Designing a nanobody against SinR

A lysine on a helix of the bacterial transcriptional regulator SinR sits at the heart of this binding site, where the starting nanobody's CDR3 loop surrounds it with backbone hydrogen bonds. All structures and mutation effects described here are computed, not measured.

Target sequence: MSNNFYTLLGKKIFCLRKSQKLSREKFAEIAGINDYYLGEIERGEKKASIDILLKISKTLNIKIHELLNLE

Starting nanobody: QVQLVESGGRLVQTGGSLRLSCAASGDVSSIFATGWFRQAPGKEREFVAAILRKFPLSYYADSVAGRFTISRDNAKNTVALQMNSLKPEDTAIYYCAALGANSGSMDYDYWGQGTQVTVSS

Predicted complex (target, then binder):
């Protein structure tokens, strides 16, 4: 996957989190992931593992295929 | 380069409605999200609403939730803000802004000139 994919995915995660009115810290706490790592994911700086993406999608209450659909 | 031009700002009475429009031109395919921000006299610019270009997601600041609706028409490269139940506190210059798809920045990259909305008592 290209760097553009992770940049777009990160922006989508950021926007979905903002739509739920959750700070990055609170979202990370609920999802059970590291807050700093979530920040890197949202900025497109890290290629999140499937395990992390499953935690994110669960916290967002959407299916992982919906999260990953950037088209 | 993306250019954004707002329109529709005017004077309205409390309780009234107003529809703002934002027309995008240039490299519009590079837009990830379009947002509305506002700045009242003597206050910091604040977020109002945003809509993603390719996904069915829109979201609002708490102060306008339930009263304002953001929508898009990708065929016309426009984004609209429908403002209902207007209050004097909604008086501000309203700016359209675009978040670009091609950088890691979460800061809005492109800004319109602003359109004045005034809500009288």
């Amino acid at each position: 996957m290209s760097n553009n994919f992770y940049t777009l995915l990160g922006k989508k995660i950021f926007c979905l989190r903002k739509s739920q009115k959750l700070s990055r810290e609170k979202f990370a706490e609920i999802a059970g992931i590291n807050d700093y790592y979530l920040g890197e994911i949202e900025r497109g700086e890290k290629k999140a593992s499937i395990d992390i993406l499953l935690k994110i999608s669960k916290t967002l209450n959407i299916k992982i295929h919906e999260l990953l659909n950037l088209e | 380069q993306v250019q954004l031009v707002e329109s529709g700002g005017r004077l309205v009475q409390t309780g009234g409605s107003l529809r703002l429009s934002c027309a995008a031109s240039g490299d519009v395919s590079s837009i990830f999200a379009t947002g509305w921000f506002r700045q009242a006299p003597g206050k910091e610019r604040e977020f109002v609403a945003a809509i993603l270009r390719k996904f069915p997601l829109s979201y609002y600041a708490d102060s306008v939730a339930g009263r304002f609706t953001i929508s898009r028409d990708n065929a016309k490269n426009t984004v609209a803000l429908q403002m209902n139940s207007l209050k004097p506190e909604d008086t501000a210059i309203y700016y359209c802004a675009a978040l670009g798809a091609n950088s890691g920045s979460m800061d809005y990259d492109y800004w319109g000139q602003g359109t004045q909305v005034t809500v009288s008592s």

Numbering runs sequentially along each chain, not by an antibody scheme, which makes that lysine target K11. Each step mutates the best binder so far, called the incumbent, and is judged against it.

Step 1. Binder Y59 in CDR2 rests against target C15, K18 and S19, while the backbone of S103 in CDR3 hydrogen-bonds to target K11. How is binding affected by Y59S with S103I? Prediction: Very negatively, so the starting design stays. No reliable pose emerges. Losing the aromatic ring may uncover the target helix, but either mutation could be responsible.

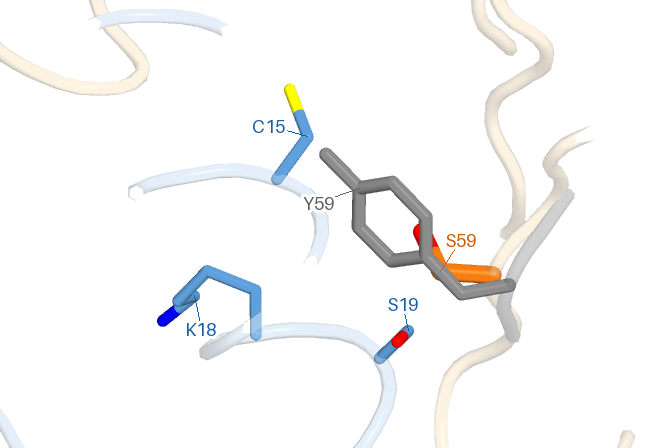
Y59S overlaid on the incumbent's pose, with the old side chain gray, the new one orange and target C15, K18 and S19 blue. Each close-up shows one of several predicted models, with close polar atoms joined by dashes; the text goes by what most predictions agree on, which may be fewer bonds.

Step 2. In CDR3, N102 grazes target N4, and D107 has no lasting target contact. Does binding rise after N102D and D107E? Prediction: No, it falls steeply, and both are dropped. The variant cannot be placed with confidence, a result the sparse original contacts do not explain.

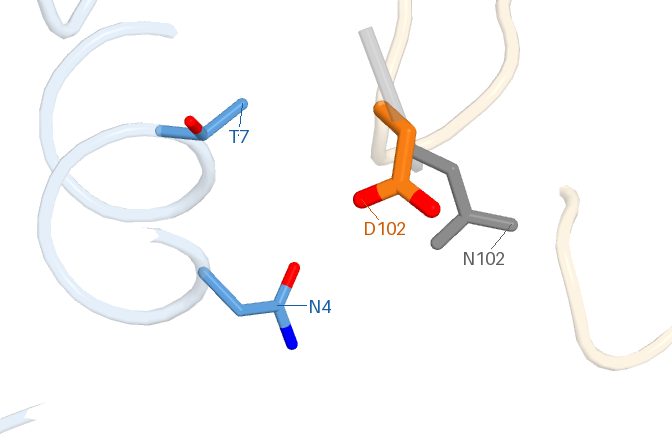
N102D overlaid on the incumbent's pose, near target N4 and T7.

Step 3. CDR3 residue L99 brushes target K11, and binder G104 skims target T7, K11 and R43. Is the L99M, G104P variant a poorer binder than the incumbent? Prediction: No, it is a better one and takes over. M99 packs against target K11, while binder M106 shifts from that lysine to target E42 and R43. Flexible methionine may fit more closely, or proline may stiffen the loop usefully.

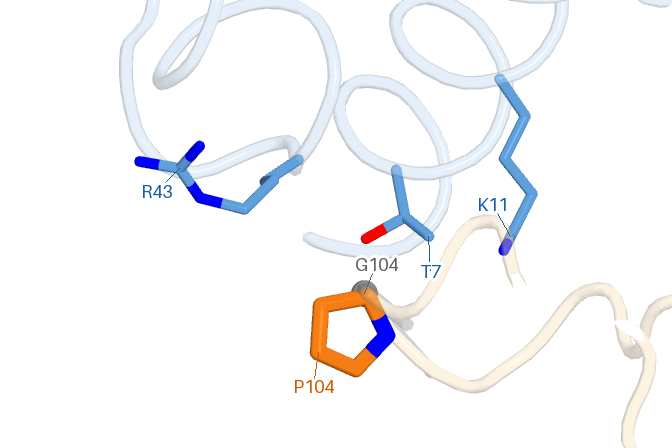
G104P beside target T7, K11 and R43.

Step 4. Binder Y59 now lies against target K18 and S19, and binder M106 against target F14, E42 and R43. Would you expect Y59V with M106I to destabilise the complex? Prediction: Yes, severely, so neither is kept. No dependable pose is found. These short, beta-branched side chains may fail to reach the surfaces their predecessors cover.

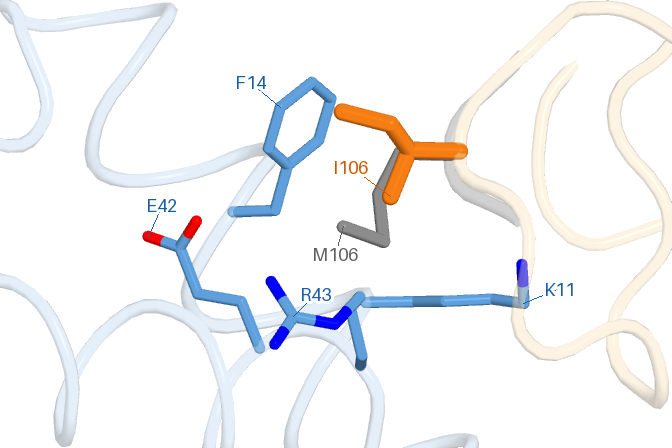
M106I overlaid on the incumbent's pose, with target K11, F14, E42 and R43.

Step 5. A101 in CDR3 lightly touches target N4, T7, L8 and K11. How is binding affected by A101L? Prediction: Negatively, so alanine stays. Leucine does pack against target L8, but its bulk may strain the loop around target K11. An added contact need not improve an interface.

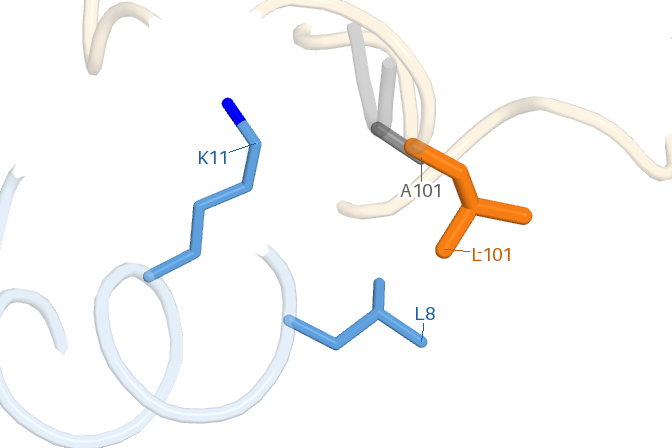
A101L beside target L8 and K11.

Step 6. K54 in CDR2 just reaches target E71, as N102 in CDR3 does target N4. Does binding rise after K54R and N102Y? Prediction: No, it stays about flat, and the incumbent remains. R54 grazes target L70 and E71, and Y102 settles on target N4 and L8. Binder L57 and M106 pick up target S19 and K11, respectively. Perhaps the extra packing only repays the cost of ordering larger side chains.

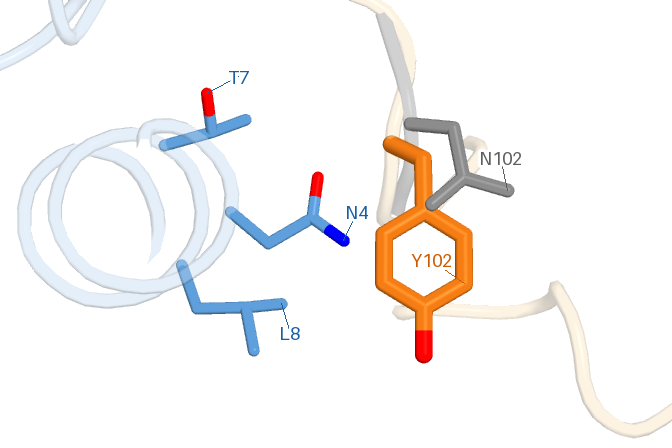
N102Y beside target N4, T7 and L8.

Step 7. In CDR3, M99 leans on target K11, and the G100 backbone hydrogen-bonds to it. Is the M99Q, G100Y variant a poorer binder than the incumbent? Prediction: Yes, far poorer, and it is discarded. Q99 gains a hydrogen bond to the lysine, but Y100 loses the backbone bond. Binder M106 trades target E42 and R43 for K11, and binder F32 loses target K12. A ring in place of glycine may distort the loop.

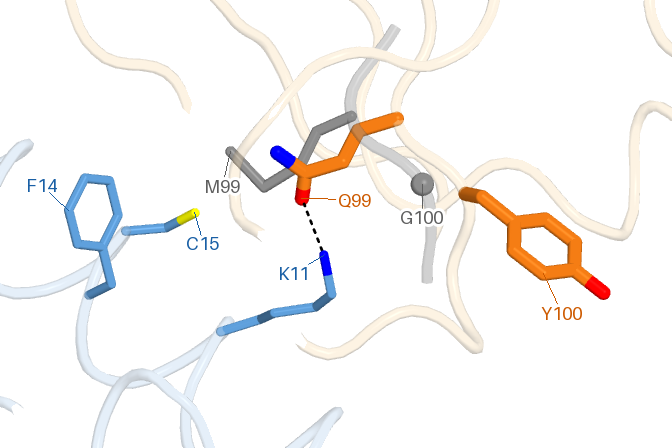
M99Q and G100Y with target K11, F14 and C15.

Step 8. M106 in CDR3 contacts target F14, E42 and R43. Would you expect M106L to destabilise the complex? Prediction: No, the complex is likely stabilised, and the mutation is carried forward. L106 keeps those partners and adds target K11. Leucine probably fills this space with less flexibility to lose on binding.

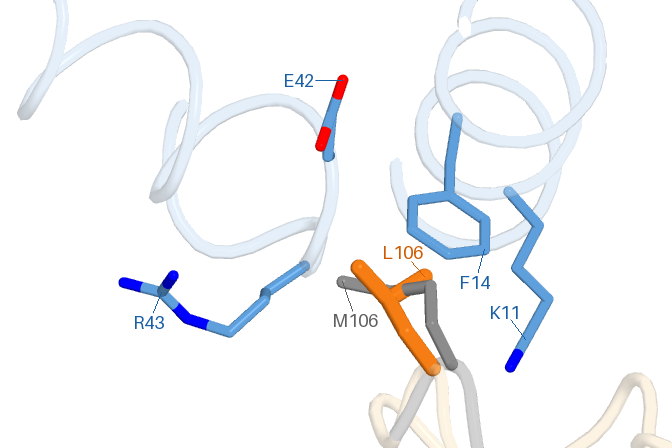
M106L among target K11, F14, E42 and R43.

Step 9. L57 in CDR2 covers target C15 and L16, and the backbone of binder G100 bonds to target K11. How is binding affected by L57F with G100S? Prediction: Negatively, so both are dropped. S100 preserves the bond, but F57 retains only target L16, while binder F32 picks up target C15. The new ring may fit the helix poorly, or serine may crowd CDR3.

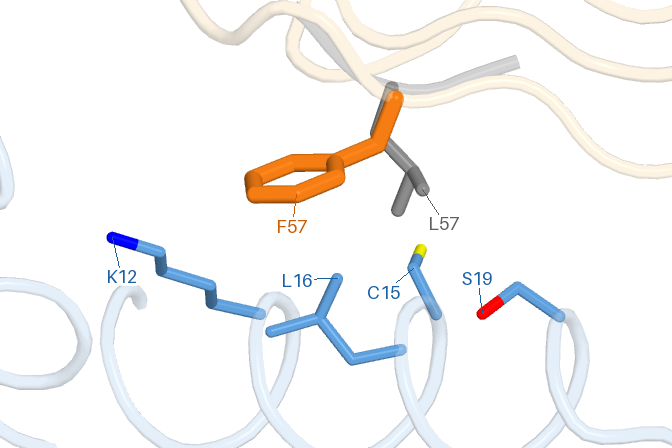
L57F beside target K12, C15, L16 and S19.

Step 10. F32 in CDR1 lies across target L8, K11 and K12, while binder K54 brushes target E71. Does binding rise after F32M and K54Y? Prediction: No, it falls sharply, and the incumbent stands. There is no trustworthy pose. Losing a flat ring that suits the target's leucine and lysine carbon chains is a plausible cause, though K54Y may contribute.

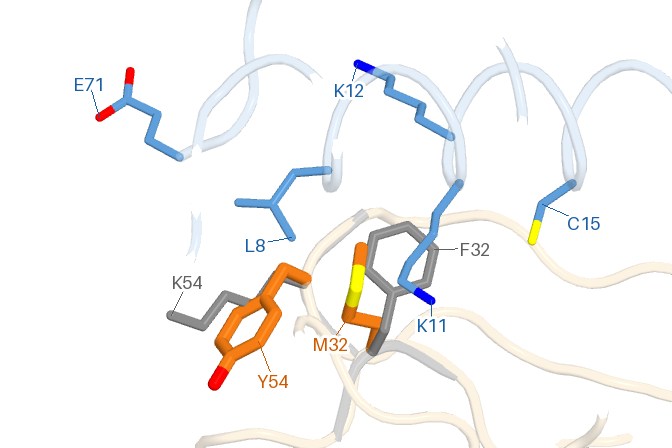
F32M and K54Y overlaid on the incumbent's pose, with target L8, K11, K12, C15 and E71.

Step 11. In CDR3, the S105 backbone bonds to target K11, and L106 meets target K11, F14, E42 and R43. Is the S105G, L106H variant a poorer binder than the incumbent? Prediction: No, it is better and becomes the incumbent. G105 keeps its bond and adds a backbone-to-backbone hydrogen bond with target R43. H106 holds target F14, E42 and R43 but releases K11. Binder F55 gains target N69, and binder L57 gains target S19. Glycine may let the backbones approach, and histidine may suit the mixed aromatic and charged patch, but their contributions cannot be separated.

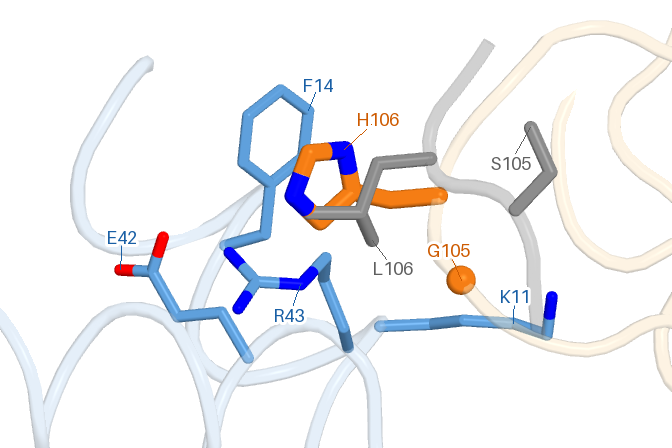
S105G and L106H with target K11, F14, E42 and R43.

Step 12. L52 in CDR2 sits against target C15. Would you expect L52M to destabilise the complex? Prediction: Yes, it is likely destabilised, so leucine stays. M52 touches the same cysteine, so the contacts offer no explanation. Leucine's branched shape may simply fit better.

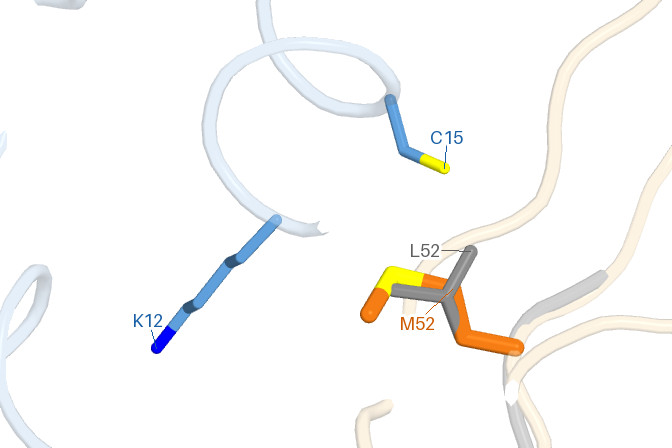
L52M beside target K12 and C15.

Step 13. Binder Y59 spans target C15, K18 and S19. How is binding affected by Y59D alone? Prediction: Very negatively, and tyrosine is retained. No convincing pose remains. Despite the positive charge of target K18 nearby, a short carboxylate apparently cannot replace the ring's broad packing surface.

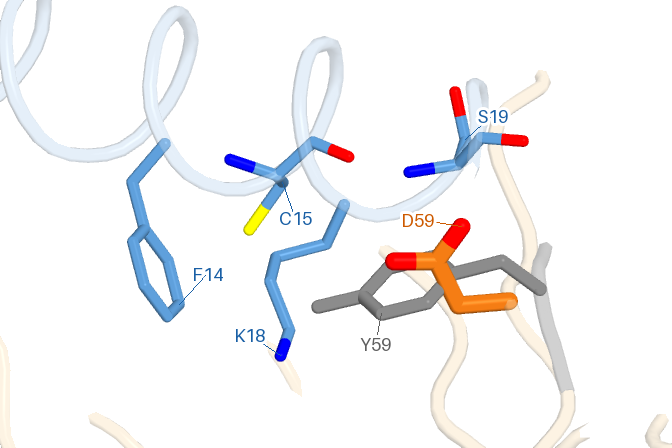
Y59D overlaid on the incumbent's pose, with target F14, C15, K18 and S19.

Step 14. Binder M99 now rests on target K11 and F14, and the backbone of binder S103 bonds to that lysine. Does binding rise after M99E and S103D? Prediction: No, it falls a long way, and neither is kept. The pose is uncertain. Acids beside a lysine look attractive, but they may repel each other and are costly to strip of water.

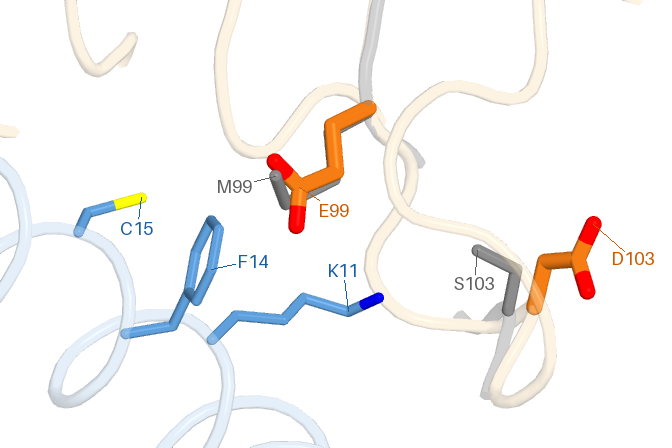
M99E and S103D overlaid on the incumbent's pose, with target K11, F14 and C15.

Step 15. In CDR2, F55 contacts target K12, N69 and L70, and Y59 covers target C15, K18 and S19. Is the F55L, Y59D variant a poorer binder than the incumbent? Prediction: Yes, much poorer, and it is set aside. The pose shifts, putting L55 on target F5 and L68 and D59 on target I50. Binder D62 loses its salt bridge to target K21, and binder L57 leaves target S19. Given step 13, Y59D could account for the decline by itself.

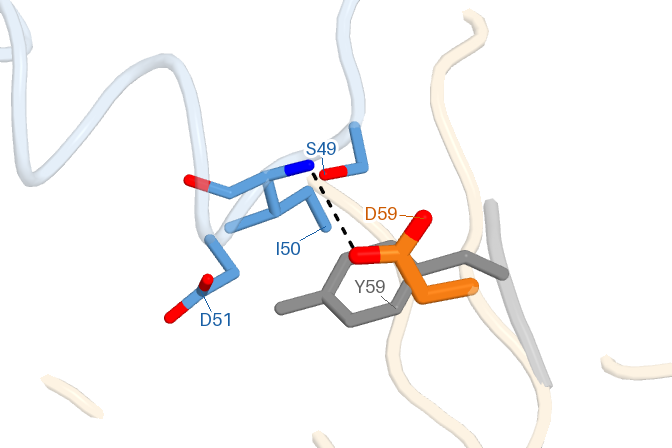
Y59D with the incumbent overlaid on the variant's pose, near target S49, I50 and D51.

Step 16. Binder L52 touches target C15, and binder S103 offers its backbone to target K11. Would you expect L52A with S103G to destabilise the complex? Prediction: Yes, greatly, so the incumbent holds. G103 keeps the hydrogen bond, but A52 makes no stable contact, and binder F55 and L57 lose target N69 and S19, respectively. Alanine probably leaves a gap, although glycine may also loosen CDR3.

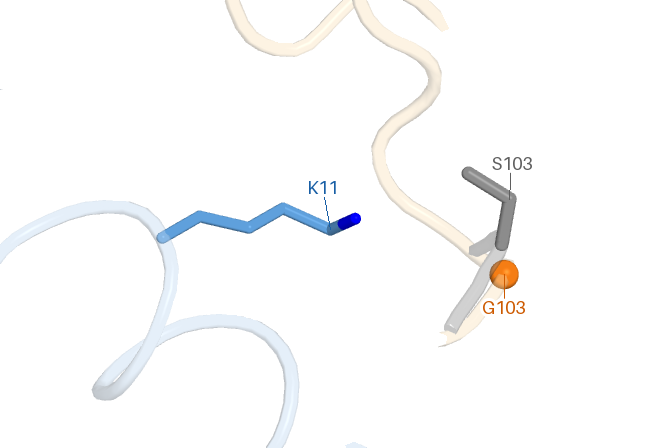
S103G beside target K11.

Step 17. Binder F55 lies against target K12, N69 and L70, and binder H106 against target F14, E42 and R43. How is binding affected by F55N with H106W? Prediction: Very negatively, so both are dropped. N55 packs against and hydrogen-bonds to target K12 only. W106 keeps histidine's partners, but binder G105 loses its bond to target R43, while binder M99 and L57 leave target F14 and S19, respectively. Tryptophan may wedge CDR3 outward, and asparagine may offer too little nonpolar surface.

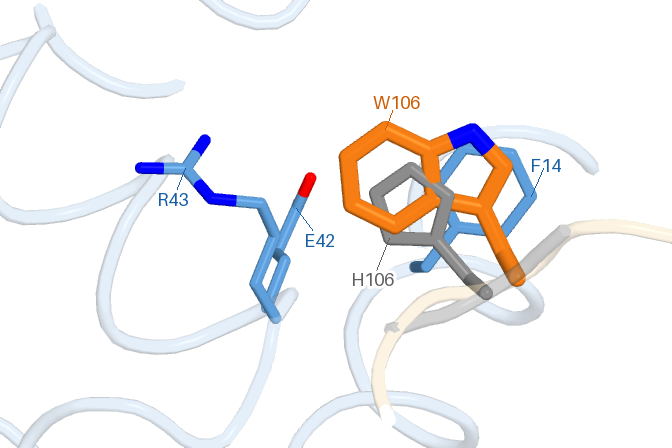
H106W beside target F14, E42 and R43.

The best design is the incumbent from step 11. It carries L99M, G104P, S105G and M106H relative to the start, and is predicted to bind far better, with a confidently modelled interface.

Final nanobody: QVQLVESGGRLVQTGGSLRLSCAASGDVSSIFATGWFRQAPGKEREFVAAILRKFPLSYYADSVAGRFTISRDNAKNTVALQMNSLKPEDTAIYYCAAMGANSPGHDYDYWGQGTQVTVSS

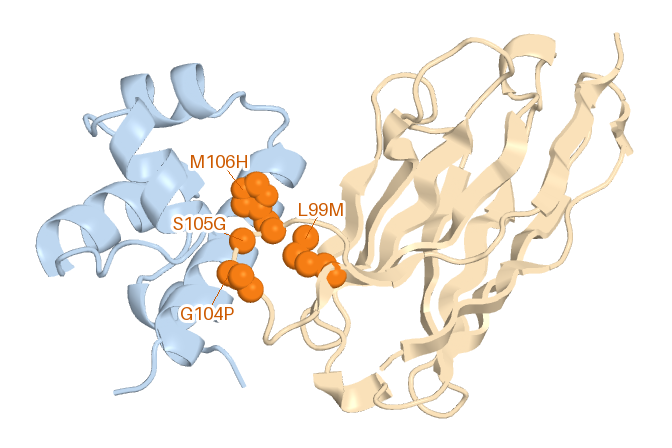
The final complex, with the target pale blue, the binder pale orange and side chains that differ from the start as orange spheres.

Against SinR, the predictions favor a CDR3 that holds target K11 through the backbone of binder positions 100, 103 and 105. The preferred loop has small residues at 100, 101 and 105, proline at 104, and methionine at 99 against target K11 and F14. At binder 106, a medium-sized side chain suits target F14, E42 and R43: leucine or, better still, histidine paired with G105.

Elsewhere they favor aromatic rings at binder 32, 55 and 59 and leucines at 52 and 57, covering the target helix from L8 to S19. The framework holds target K21 through the Y60 backbone and a D62 salt bridge. The clearest mutations to avoid are Y59D, L52M and A101L, each predicted to weaken binding on its own. Paired mutations also suggest, less firmly, avoiding new acids in CDR3, large rings at 100 or 106, and smaller side chains at 32, 52 or 55.